# Nanobody replacements against a Pseudoalteromonas ComFB protein

The target was a late competence development ComFB family protein from unclassified Pseudoalteromonas.

Target sequence: MSFYDDVHNYYEKLVTEEVIRQQLHQMYDSNLLADLCCTALNQLPPRYIRSDVDMAFYLSINEAEQMQNRAAAAIEVARSLISQRGTDAEYRQTPR

Starting nanobody, numbered sequentially like the target: EVQLVESGGGLVQAGGSLRLSCVASGIIRHRYFMAWYRQPPGNERDWVATITDSIKDYADSVKGRFTVSRDNAKNTLYLQMNSLEPEDTATYYCWDLFYNIWGQGTLVTVSS

A model of the two together, with the target as the first chain:
Amino acid sequence: MSFYDDVHNYYEKLVTEEVIRQQLHQMYDSNLLADLCCTALNQLPPRYIRSDVDMAFYLSINEAEQMQNRAAAAIEVARSLISQRGTDAEYRQTPR
Amino acid sequence: EVQLVESGGGLVQAGGSLRLSCVASGIIRHRYFMAWYRQPPGNERDWVATITDSIKDYADSVKGRFTVSRDNAKNTLYLQMNSLEPEDTATYYCWDLFYNIWGQGTLVTVSS
């Protein structure tokens, strides 16, 4: 098992699950969805974990809830930033 | 090189079934966010289904008829299509969020 198979940023899971919870995968095209996730991840401190580790060993219920709330907030910031870029001539617009 | 290659398309009568495959090569991530899209002739590409390591979701038009799944050992994404209708005729594409890449597609034709 390589390093990349075993180690990953847990916020990738939380952000992508929030995308589905908010039905953004149904509303946004592929390029915009990738930009949204990237923007949201850049709002978050990385939290690396191993792929075969149960998060229950490392997170309290309160910490898990806090991380979920941070991911949702990061998505909201990302939606706002992308909306501003889409209406601002200074920023590149996502092609269809 | 990271590539997605779809297969399993073909001609099928209405009411029939097909299973599509999408083989991902060069992808080495533990987490995945992959989807199937389809492009009917002369139309835009439409979302069909999404799968992550924990969640599956489907477009309303295919719920109950289509099932997305993944075989991690083979690094392969599947789309099981049952009760096919002529409106399901399209080129089917798989897509990976983290690499933002598409396969070249596999044609499904459903005859009445």
């Amino acid at each position: 098992m390589s390093f990349y198979d075993d180690v990953h940023n847990y916020y990738e899971k939380l952000v992508t699950e929030e995308v589905i919870r908010q039905q953004l995968h149904q509303m946004y095209d592929s390029n915009l969805l990738a930009d949204l996730c990237c923007t949201a991840l850049n709002q978050l401190p990385p939290r690396y974990i191993r792929s075969d580790v149960d998060m229950a060993f490392y997170l309290s219920i309160n910490e898990a809830e806090q991380m979920q709330n941070r991911a949702a907030a990061a998505i909201e910031v990302a939606r706002s930033l992308i909306s501003q870029r889409g209406t601002d001539a200074e920023y590149r617009q996502t092609p269809r | 090189e990271v590539q997605l290659v779809e297969s399993g398309g073909g001609l099928v009568q209405a009411g029939g079934s097909l299973r599509l495959s999408c083989v991902a090569s060069g992808i080495i991530r533990h987490r995945y966010f992959m989807a199937w899209y389809r492009q009917p002739p002369g139309n835009e590409r439409d979302w069909v289904a999404t799968i992550t390591d924990s969640i599956k979701d489907y477009a309303d038009s295919v719920k109950g008829r289509f099932t997305v799944s993944r075989d991690n050992a083979k690094n392969t994404l599947y789309l099981q299509m049952n009760s096919l209708e002529p409106e399901d005729t399209a080129t089917y594409y798989c897509w990976d969020l983290f690499y933002n890449i598409w396969g070249q597609g596999t044609l499904v034709t459903v005859s009445s």

All structures and binding effects here were predicted by computer, not measured in a laboratory.

## Design 1: S54Y + F98N

The binder's Ser54 (CDR2) had hydrogen-bonded to target Glu17, and Phe98 (CDR3) had rested against Glu12. The pair underperformed the starting design in silico. Tyr54 met target Lys13 instead, while Asn98 only grazed Glu12; losing the hydrogen bond or the nonpolar ring may have been responsible.

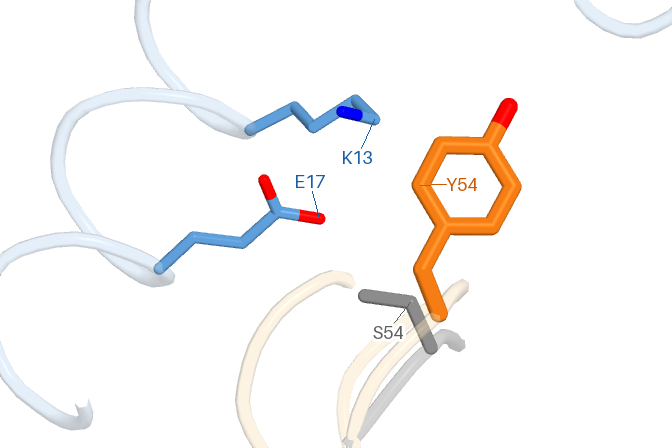
S54Y near target Lys13 and Glu17, with the old side chain gray, the new one orange and target residues blue. Only one of the repeated predictions is pictured each time, with dashes for its possible hydrogen bonds; the text counts only contacts that most of the models share.

## Design 2: H30R + D57Q

His30 (CDR1) had touched target His8 and Ser51, and Asp57 (CDR2) had hydrogen-bonded to His25 and Gln26. These replacements were expected to reduce affinity sharply. No reliable binding mode emerged, leaving the cause uncertain.

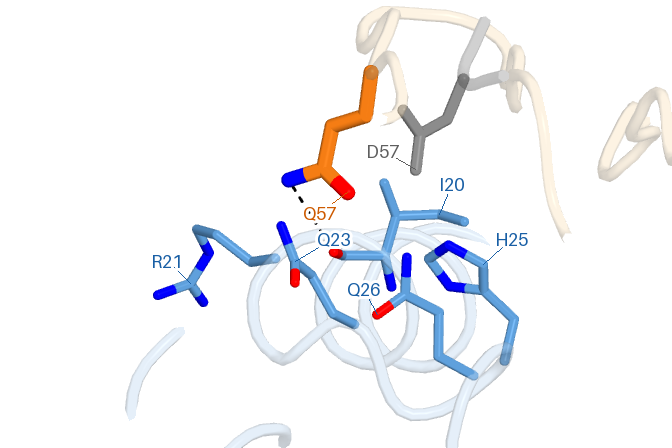
D57Q near target His25 and Gln26.

## Design 3: F33L + D53L + S54E + Y99R

Phe33 (CDR1) had contacted target Thr16, Ile20 and Leu33. In CDR2, Asp53 had formed a salt bridge with target Lys13, and Ser54 had bonded to Glu17. Tyr99 (CDR3) had no steady partner.

This design outperformed the start in silico and became the current lead. The binder shifted, and its Arg99 paired with target Glu12 while its Tyr32 gained a hydrogen bond to His8. These gains may have outweighed the sparser contacts at binder positions 33, 53 and 54.

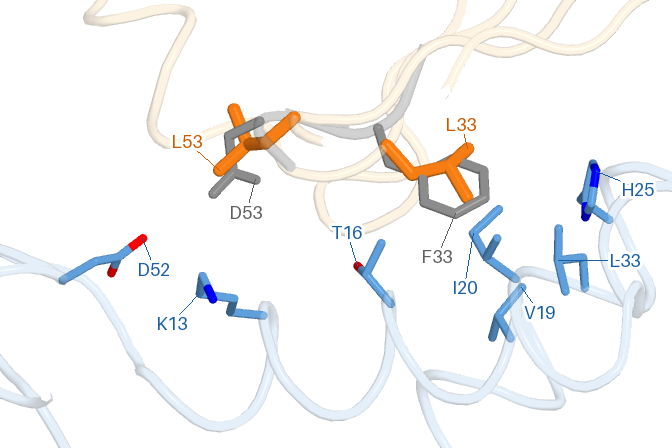
F33L and D53L near target Lys13, Thr16 and Ile20.

## Design 4: H30Y + Y32T + T50H + F98H

In CDR1, His30 had bonded to the backbone of target Asp5, and Tyr32 had spanned His8, Glu12, Lys13 and Thr16. Thr50 (CDR2) had touched target His25, and Phe98 had reached Glu12, Val15, Cys37 and Leu41. The design badly underperformed the current lead in silico. Its placement was unreliable, perhaps because two broad aromatic contacts were altered together.

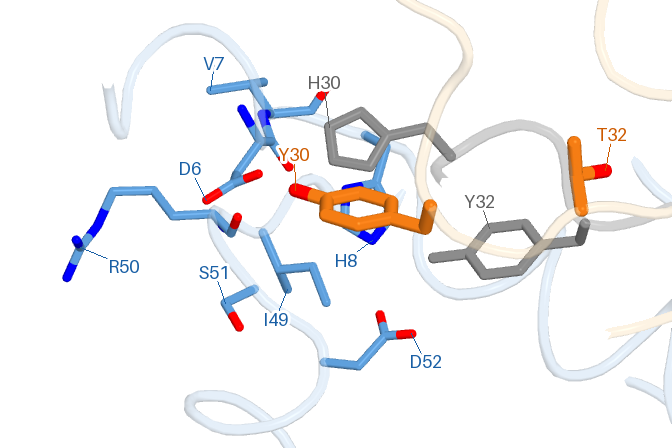
H30Y and Y32T laid onto the earlier pose, near target Asp6, His8 and Ser51.

## Design 5: L33F + T52L + F98V + N100T

The binder's Leu33 had touched target Thr16, and Thr52 (CDR2) both Thr16 and Ile20. Phe98 had occupied the patch around target Cys37, with Asn100 (CDR3) against Ala34. A large reduction in affinity was expected. Without a dependable model of the complex, no single replacement could be blamed.

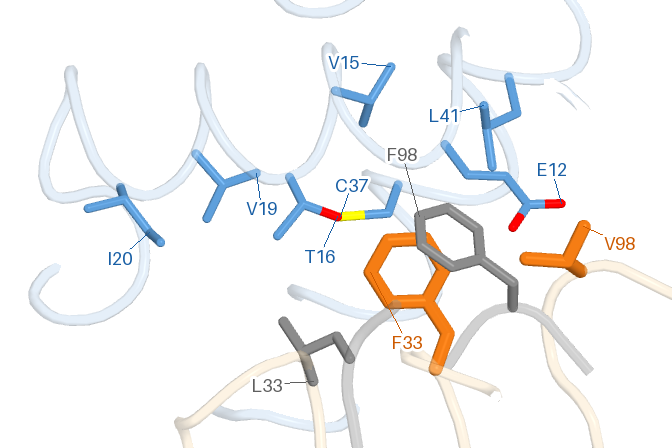
F98V and L33F near target Thr16, Ile20, Cys37 and Leu41.

## Design 6: I27Q + N100H

Ile27 (CDR1) had leaned on target Asp5, and Asn100 on Ala34. The combination was expected to enhance affinity and became the current lead. His100 kept target Ala34 while touching and hydrogen-bonding to Asn31, whereas Gln27 only brushed Asp5. A ring offering both surface and polar atoms plausibly suited this site, although Arg99 lost its salt bridge.

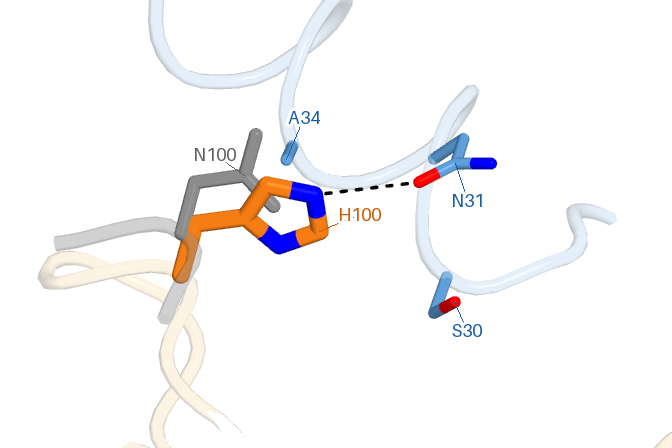
N100H near target Ser30, Asn31 and Ala34.

## Design 7: D57E + L97V

Asp57 had bonded to target His25 and Gln26, while Leu97 (CDR3) had covered target Leu33, Ala34 and Cys37. In silico, this design underperformed by a wide margin. Glu57 lost the hydrogen bonds and Val97 scarcely reached target Ala34. Both replacements conserved chemistry but changed length, suggesting that reach mattered.

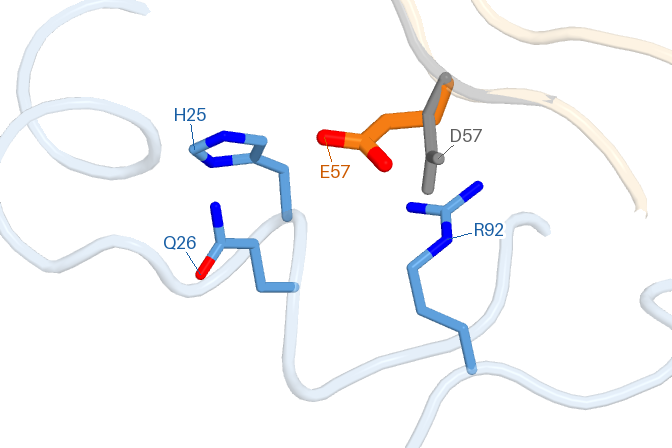
D57E near target His25 and Gln26, with the old binder laid onto the new pose.

## Design 8: L33M + F98Y

The binder's Leu33 had contacted target Thr16, and Phe98 had lain against Glu12, Val15, Cys37 and Leu41. The replacements were expected to reduce affinity greatly. The binder moved, and although Met33 added target Val19 and Ile20, Tyr98 retained only a faint contact with Glu12. Its hydroxyl may have been unwelcome in that largely nonpolar patch.

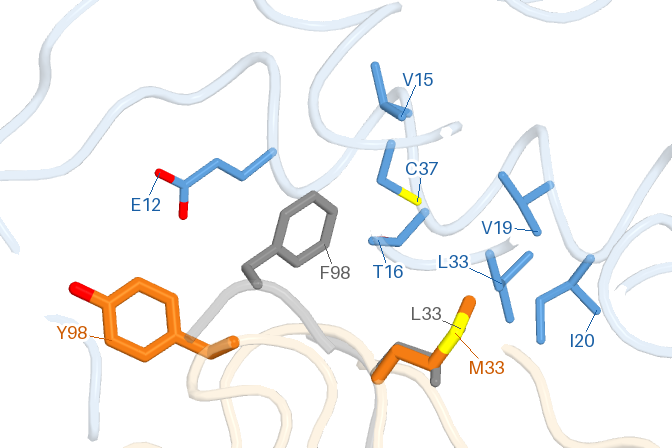
F98Y and L33M near target Glu12, Val19, Ile20 and Cys37.

## Design 9: L53D + F98L

Leu53 had only skimmed target Lys13 and Asp52, while Phe98 had filled the patch around Cys37. The design outperformed the current lead in silico and took its place.

Asp53 regained its salt bridge to target Lys13 and made a backbone hydrogen bond with Glu17, despite the like charges of target Glu17 and Asp52 nearby. Binder Thr52 also bonded to Glu17, and Leu98 fitted against Glu12, Thr16 and Cys37. The richer polar network probably helped, though neither replacement was tested alone.

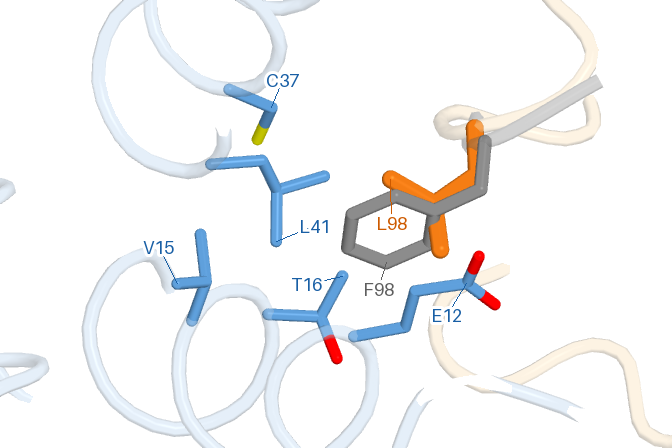
F98L near target Glu12, Thr16 and Cys37.

## Design 10: T52D + D57S

Thr52 had bonded to target Glu17 and touched Ile20; Asp57 had bonded to His25 and Gln26. Affinity was expected to fall steeply. The model gave no trustworthy arrangement, but another carboxylate beside target Glu17 could have been repulsive, and serine may have been too short at position 57.

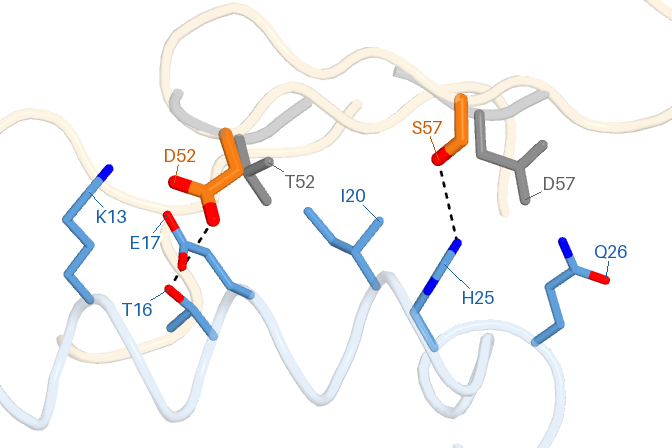
T52D and D57S near target Glu17, His25 and Gln26.

## Design 11: L33R + T52R + I55L + L97N

The binder's Leu33 had met target Thr16 and Val19, Thr52 had met Glu17 and Ile20, and Ile55 (CDR2) had met Ile20 and Arg21. Leu97 had covered target Leu33, Ala34 and Cys37. This set severely underperformed in silico. It did not dock convincingly, possibly because bulky charges and an amide faced mostly nonpolar surfaces.

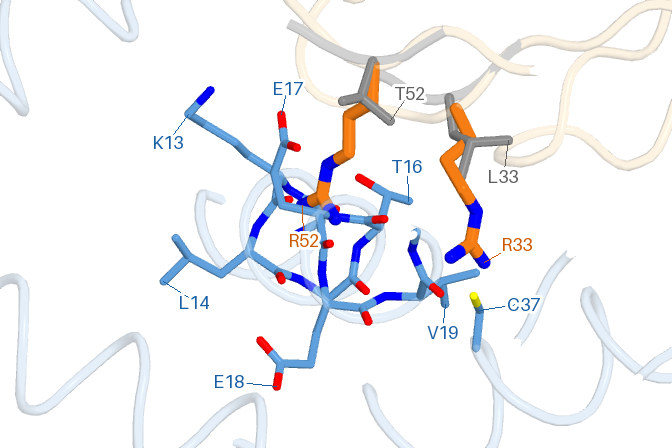
L33R and T52R laid onto the earlier pose, near target Thr16, Glu17 and Ile20.

## Design 12: T52N + D53N + L97V + L98I

Thr52 and Asp53 had engaged target Glu17, with Asp53 also pairing with Lys13. Leu97 and Leu98 had flanked target Cys37. The replacements were expected to reduce affinity substantially. Asn52 bonded to target Thr16 instead, neutral Asn53 lost the salt bridge, and Val97 kept only target Leu33. Ile98 preserved its contacts, so the other losses seemed likelier causes.

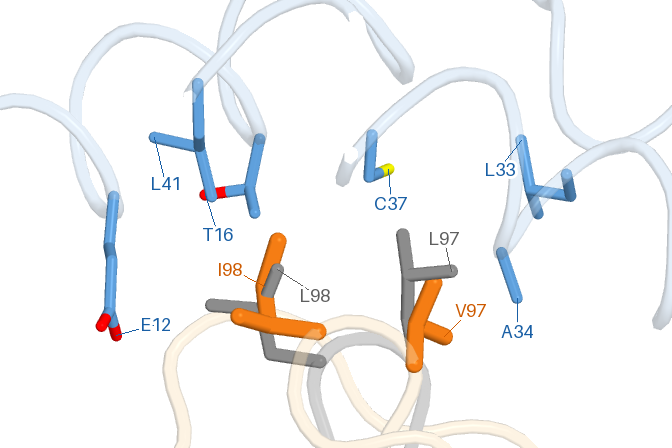
L98I and L97V near target Leu33, Cys37 and Leu41.

## Design 13: Q27I + L33F + E54D + L98F

Gln27 had touched target Asp5, binder Leu33 had touched Thr16 and Val19, and Leu98 had touched Glu12, Thr16 and Cys37. Glu54 had by now paired with target Lys13 and made a backbone bond with Glu17. The design fell far short of the current lead in silico. Phe33 spread farther and Phe98 stayed engaged, but Ile27 and Asp54 lacked steady partners, and binder Tyr32 lost target Asp52. The added bulk apparently did not compensate.

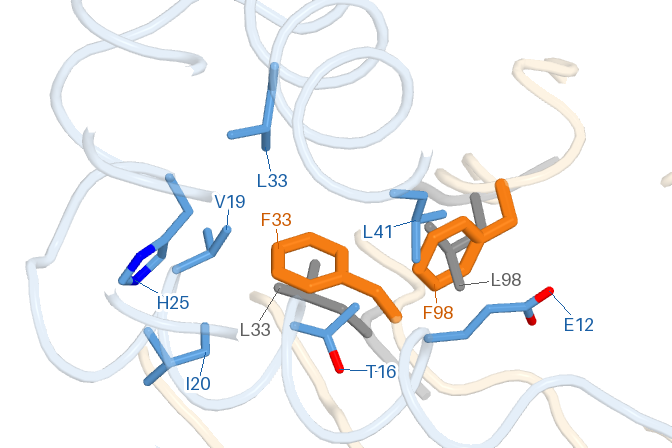
L98F and L33F near target Thr16, Ile20 and Leu41.

## Design 14: T50L + H100N

Thr50 had rested on target Ile20, while His100 had covered Ser30, Asn31 and Ala34. This pair was expected to reduce affinity. The binder shifted: Leu50 added target His25, but Asn100 kept only Ala34 and binder Thr52 lost Glu17. The missing hydrogen bonds may have outweighed the extra packing.

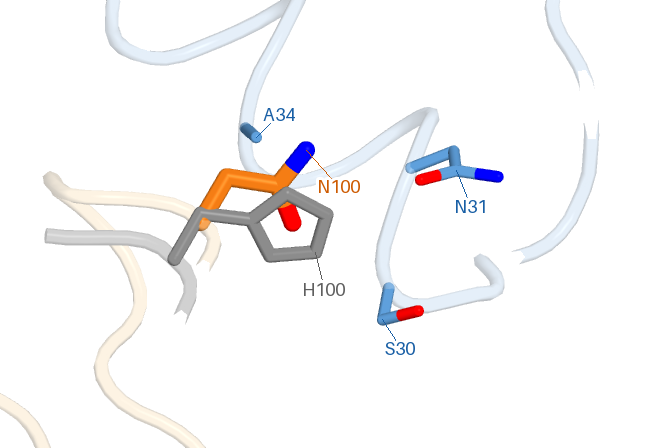
H100N near target Ser30, Asn31 and Ala34.

## Design 15: I28L + D53E

Ile28 (CDR1) had hardly reached target Asp5, and Asp53 had engaged Lys13 and Glu17. The design roughly matched the current lead in silico and was not carried forward. Leu28 had no steady contact, while Glu53 preserved the salt bridge and backbone bond, suggesting that either acid suited the position.

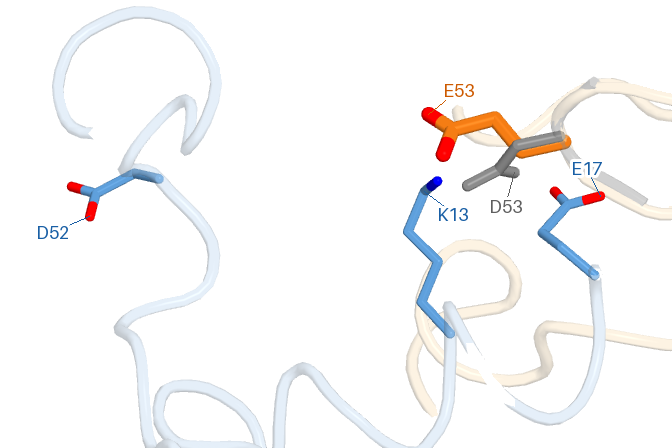
D53E near target Lys13, Glu17 and Asp52.

## Design 16: E54S + L98M

Glu54 had engaged target Lys13 and Glu17, and Leu98 had contacted Glu12, Thr16 and Cys37. Affinity was expected to stay about the same, and the current lead was retained. Ser54 disengaged, while flexible, nonpolar Met98 added target Val15. Either Glu54 was dispensable or the gain offset its loss.

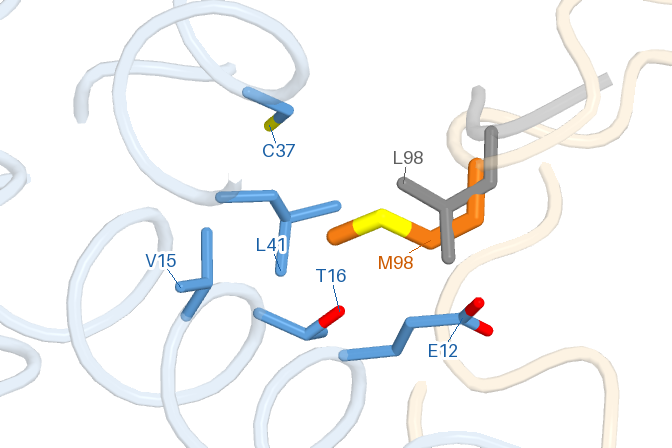
L98M near target Val15, Thr16 and Cys37.

## Design 17: Y32R + D57N

Tyr32 had hydrogen-bonded to target His8 and Asp52 while lying along Glu12, Lys13 and Thr16. Asp57 had bonded to target His25 and Gln26. The design underperformed heavily in silico. Arg32 kept most partners and formed a salt bridge with target Asp52, but Asn57 lost its hydrogen bonds, and CDR2 lost those with Glu17. Loosening of that loop was a plausible cause.

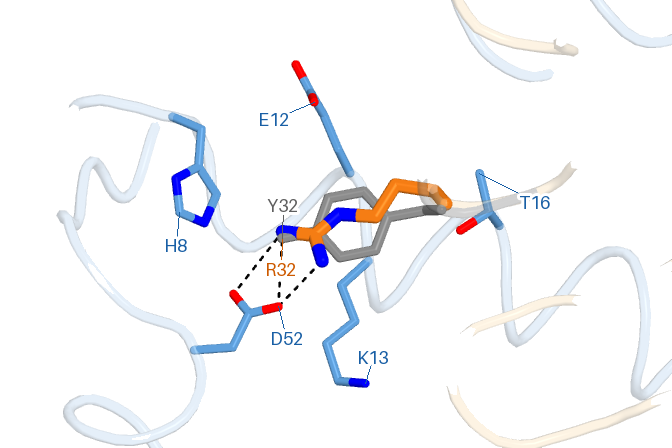
Y32R near target His8, Lys13 and Asp52.

## Design 18: Y32R + L33Q

Tyr32 had bridged target His8 and Asp52, and binder Leu33 had lain against Thr16 and Val19. A major drop in affinity was expected. No credible complex formed, perhaps because flexible polar chains replaced both the ring and its nonpolar neighbor.

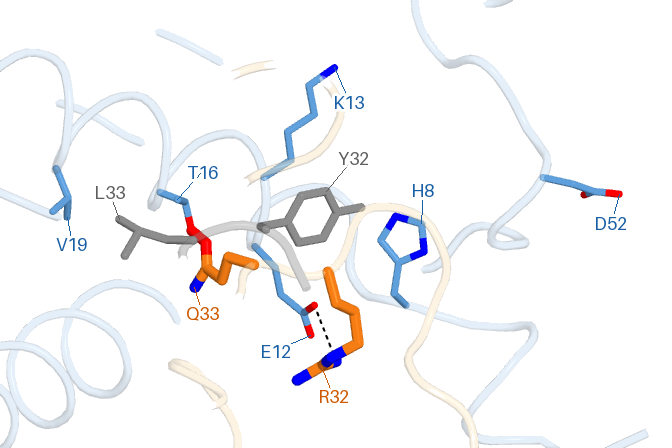
Y32R and L33Q near target His8, Thr16, Val19 and Asp52.

## Design 19: Q27I + H100N

Gln27 had touched target Asp5, and His100 had covered Ser30, Asn31 and Ala34. Reverting both underperformed in silico. Ile27 had no steady contact, and Asn100 still bonded to target Asn31 but covered less surface, hinting that histidine's ring mattered beyond hydrogen bonding. CDR2 also lost bonds with target Glu17.

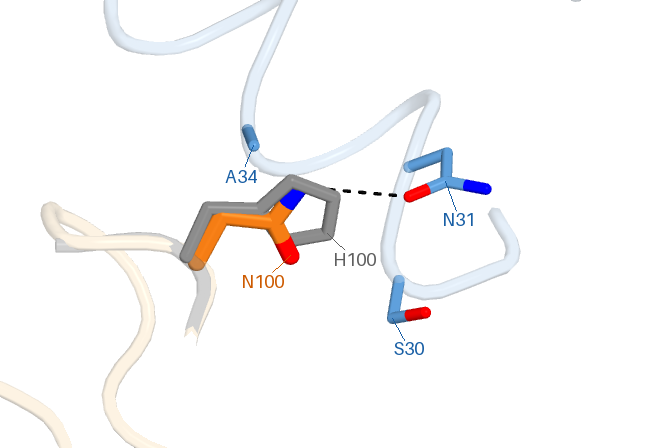
H100N near target Ser30, Asn31 and Ala34.

## The best design and what the target favored

Design 9 was best overall and far outperformed the start in silico, with a confidently modelled interface. It carried I27Q + F33L + S54E + F98L + Y99R + N100H.

Its sequence was: EVQLVESGGGLVQAGGSLRLSCVASGQIRHRYLMAWYRQPPGNERDWVATITDEIKDYADSVKGRFTVSRDNAKNTLYLQMNSLEPEDTATYYCWDLLRHIWGQGTLVTVSS

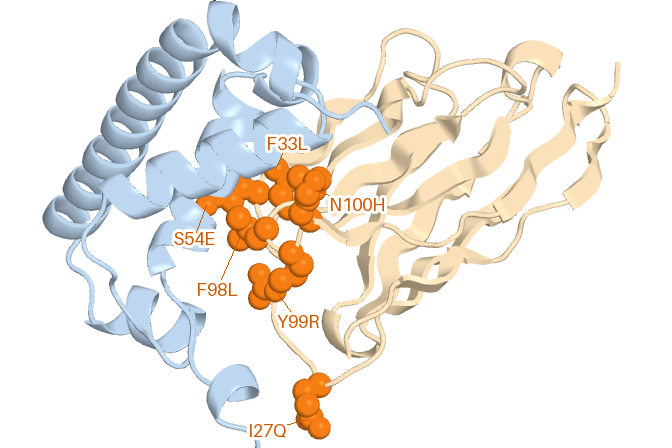
The whole final complex, target pale blue and binder pale orange, with side chains that differ from the start as orange spheres.

Because replacements always came in groups, preferences at single positions remained inferences. In CDR1, the predictions favored Tyr32 between target His8 and Asp52, and leucine at 33 against Thr16 and Val19. In CDR2, they favored a compact Thr52 by target Glu17, either acid at 53 for Lys13, nonpolar Ile55 on Ile20, and aspartate at 57 for His25 and Gln26.

In CDR3, they favored Leu97 and leucine or methionine at 98 around target Cys37, with His100 over Asn31 and Ala34. Binder Trp47, Trp95 and Trp102, never varied, covered the target stretch from His25 to Leu33.

The predictions argued against changing binder Tyr32, Thr52 or Asp57, shortening Leu97, or placing polar side chains at 33, 97 or 98, since every design that did so underperformed in silico.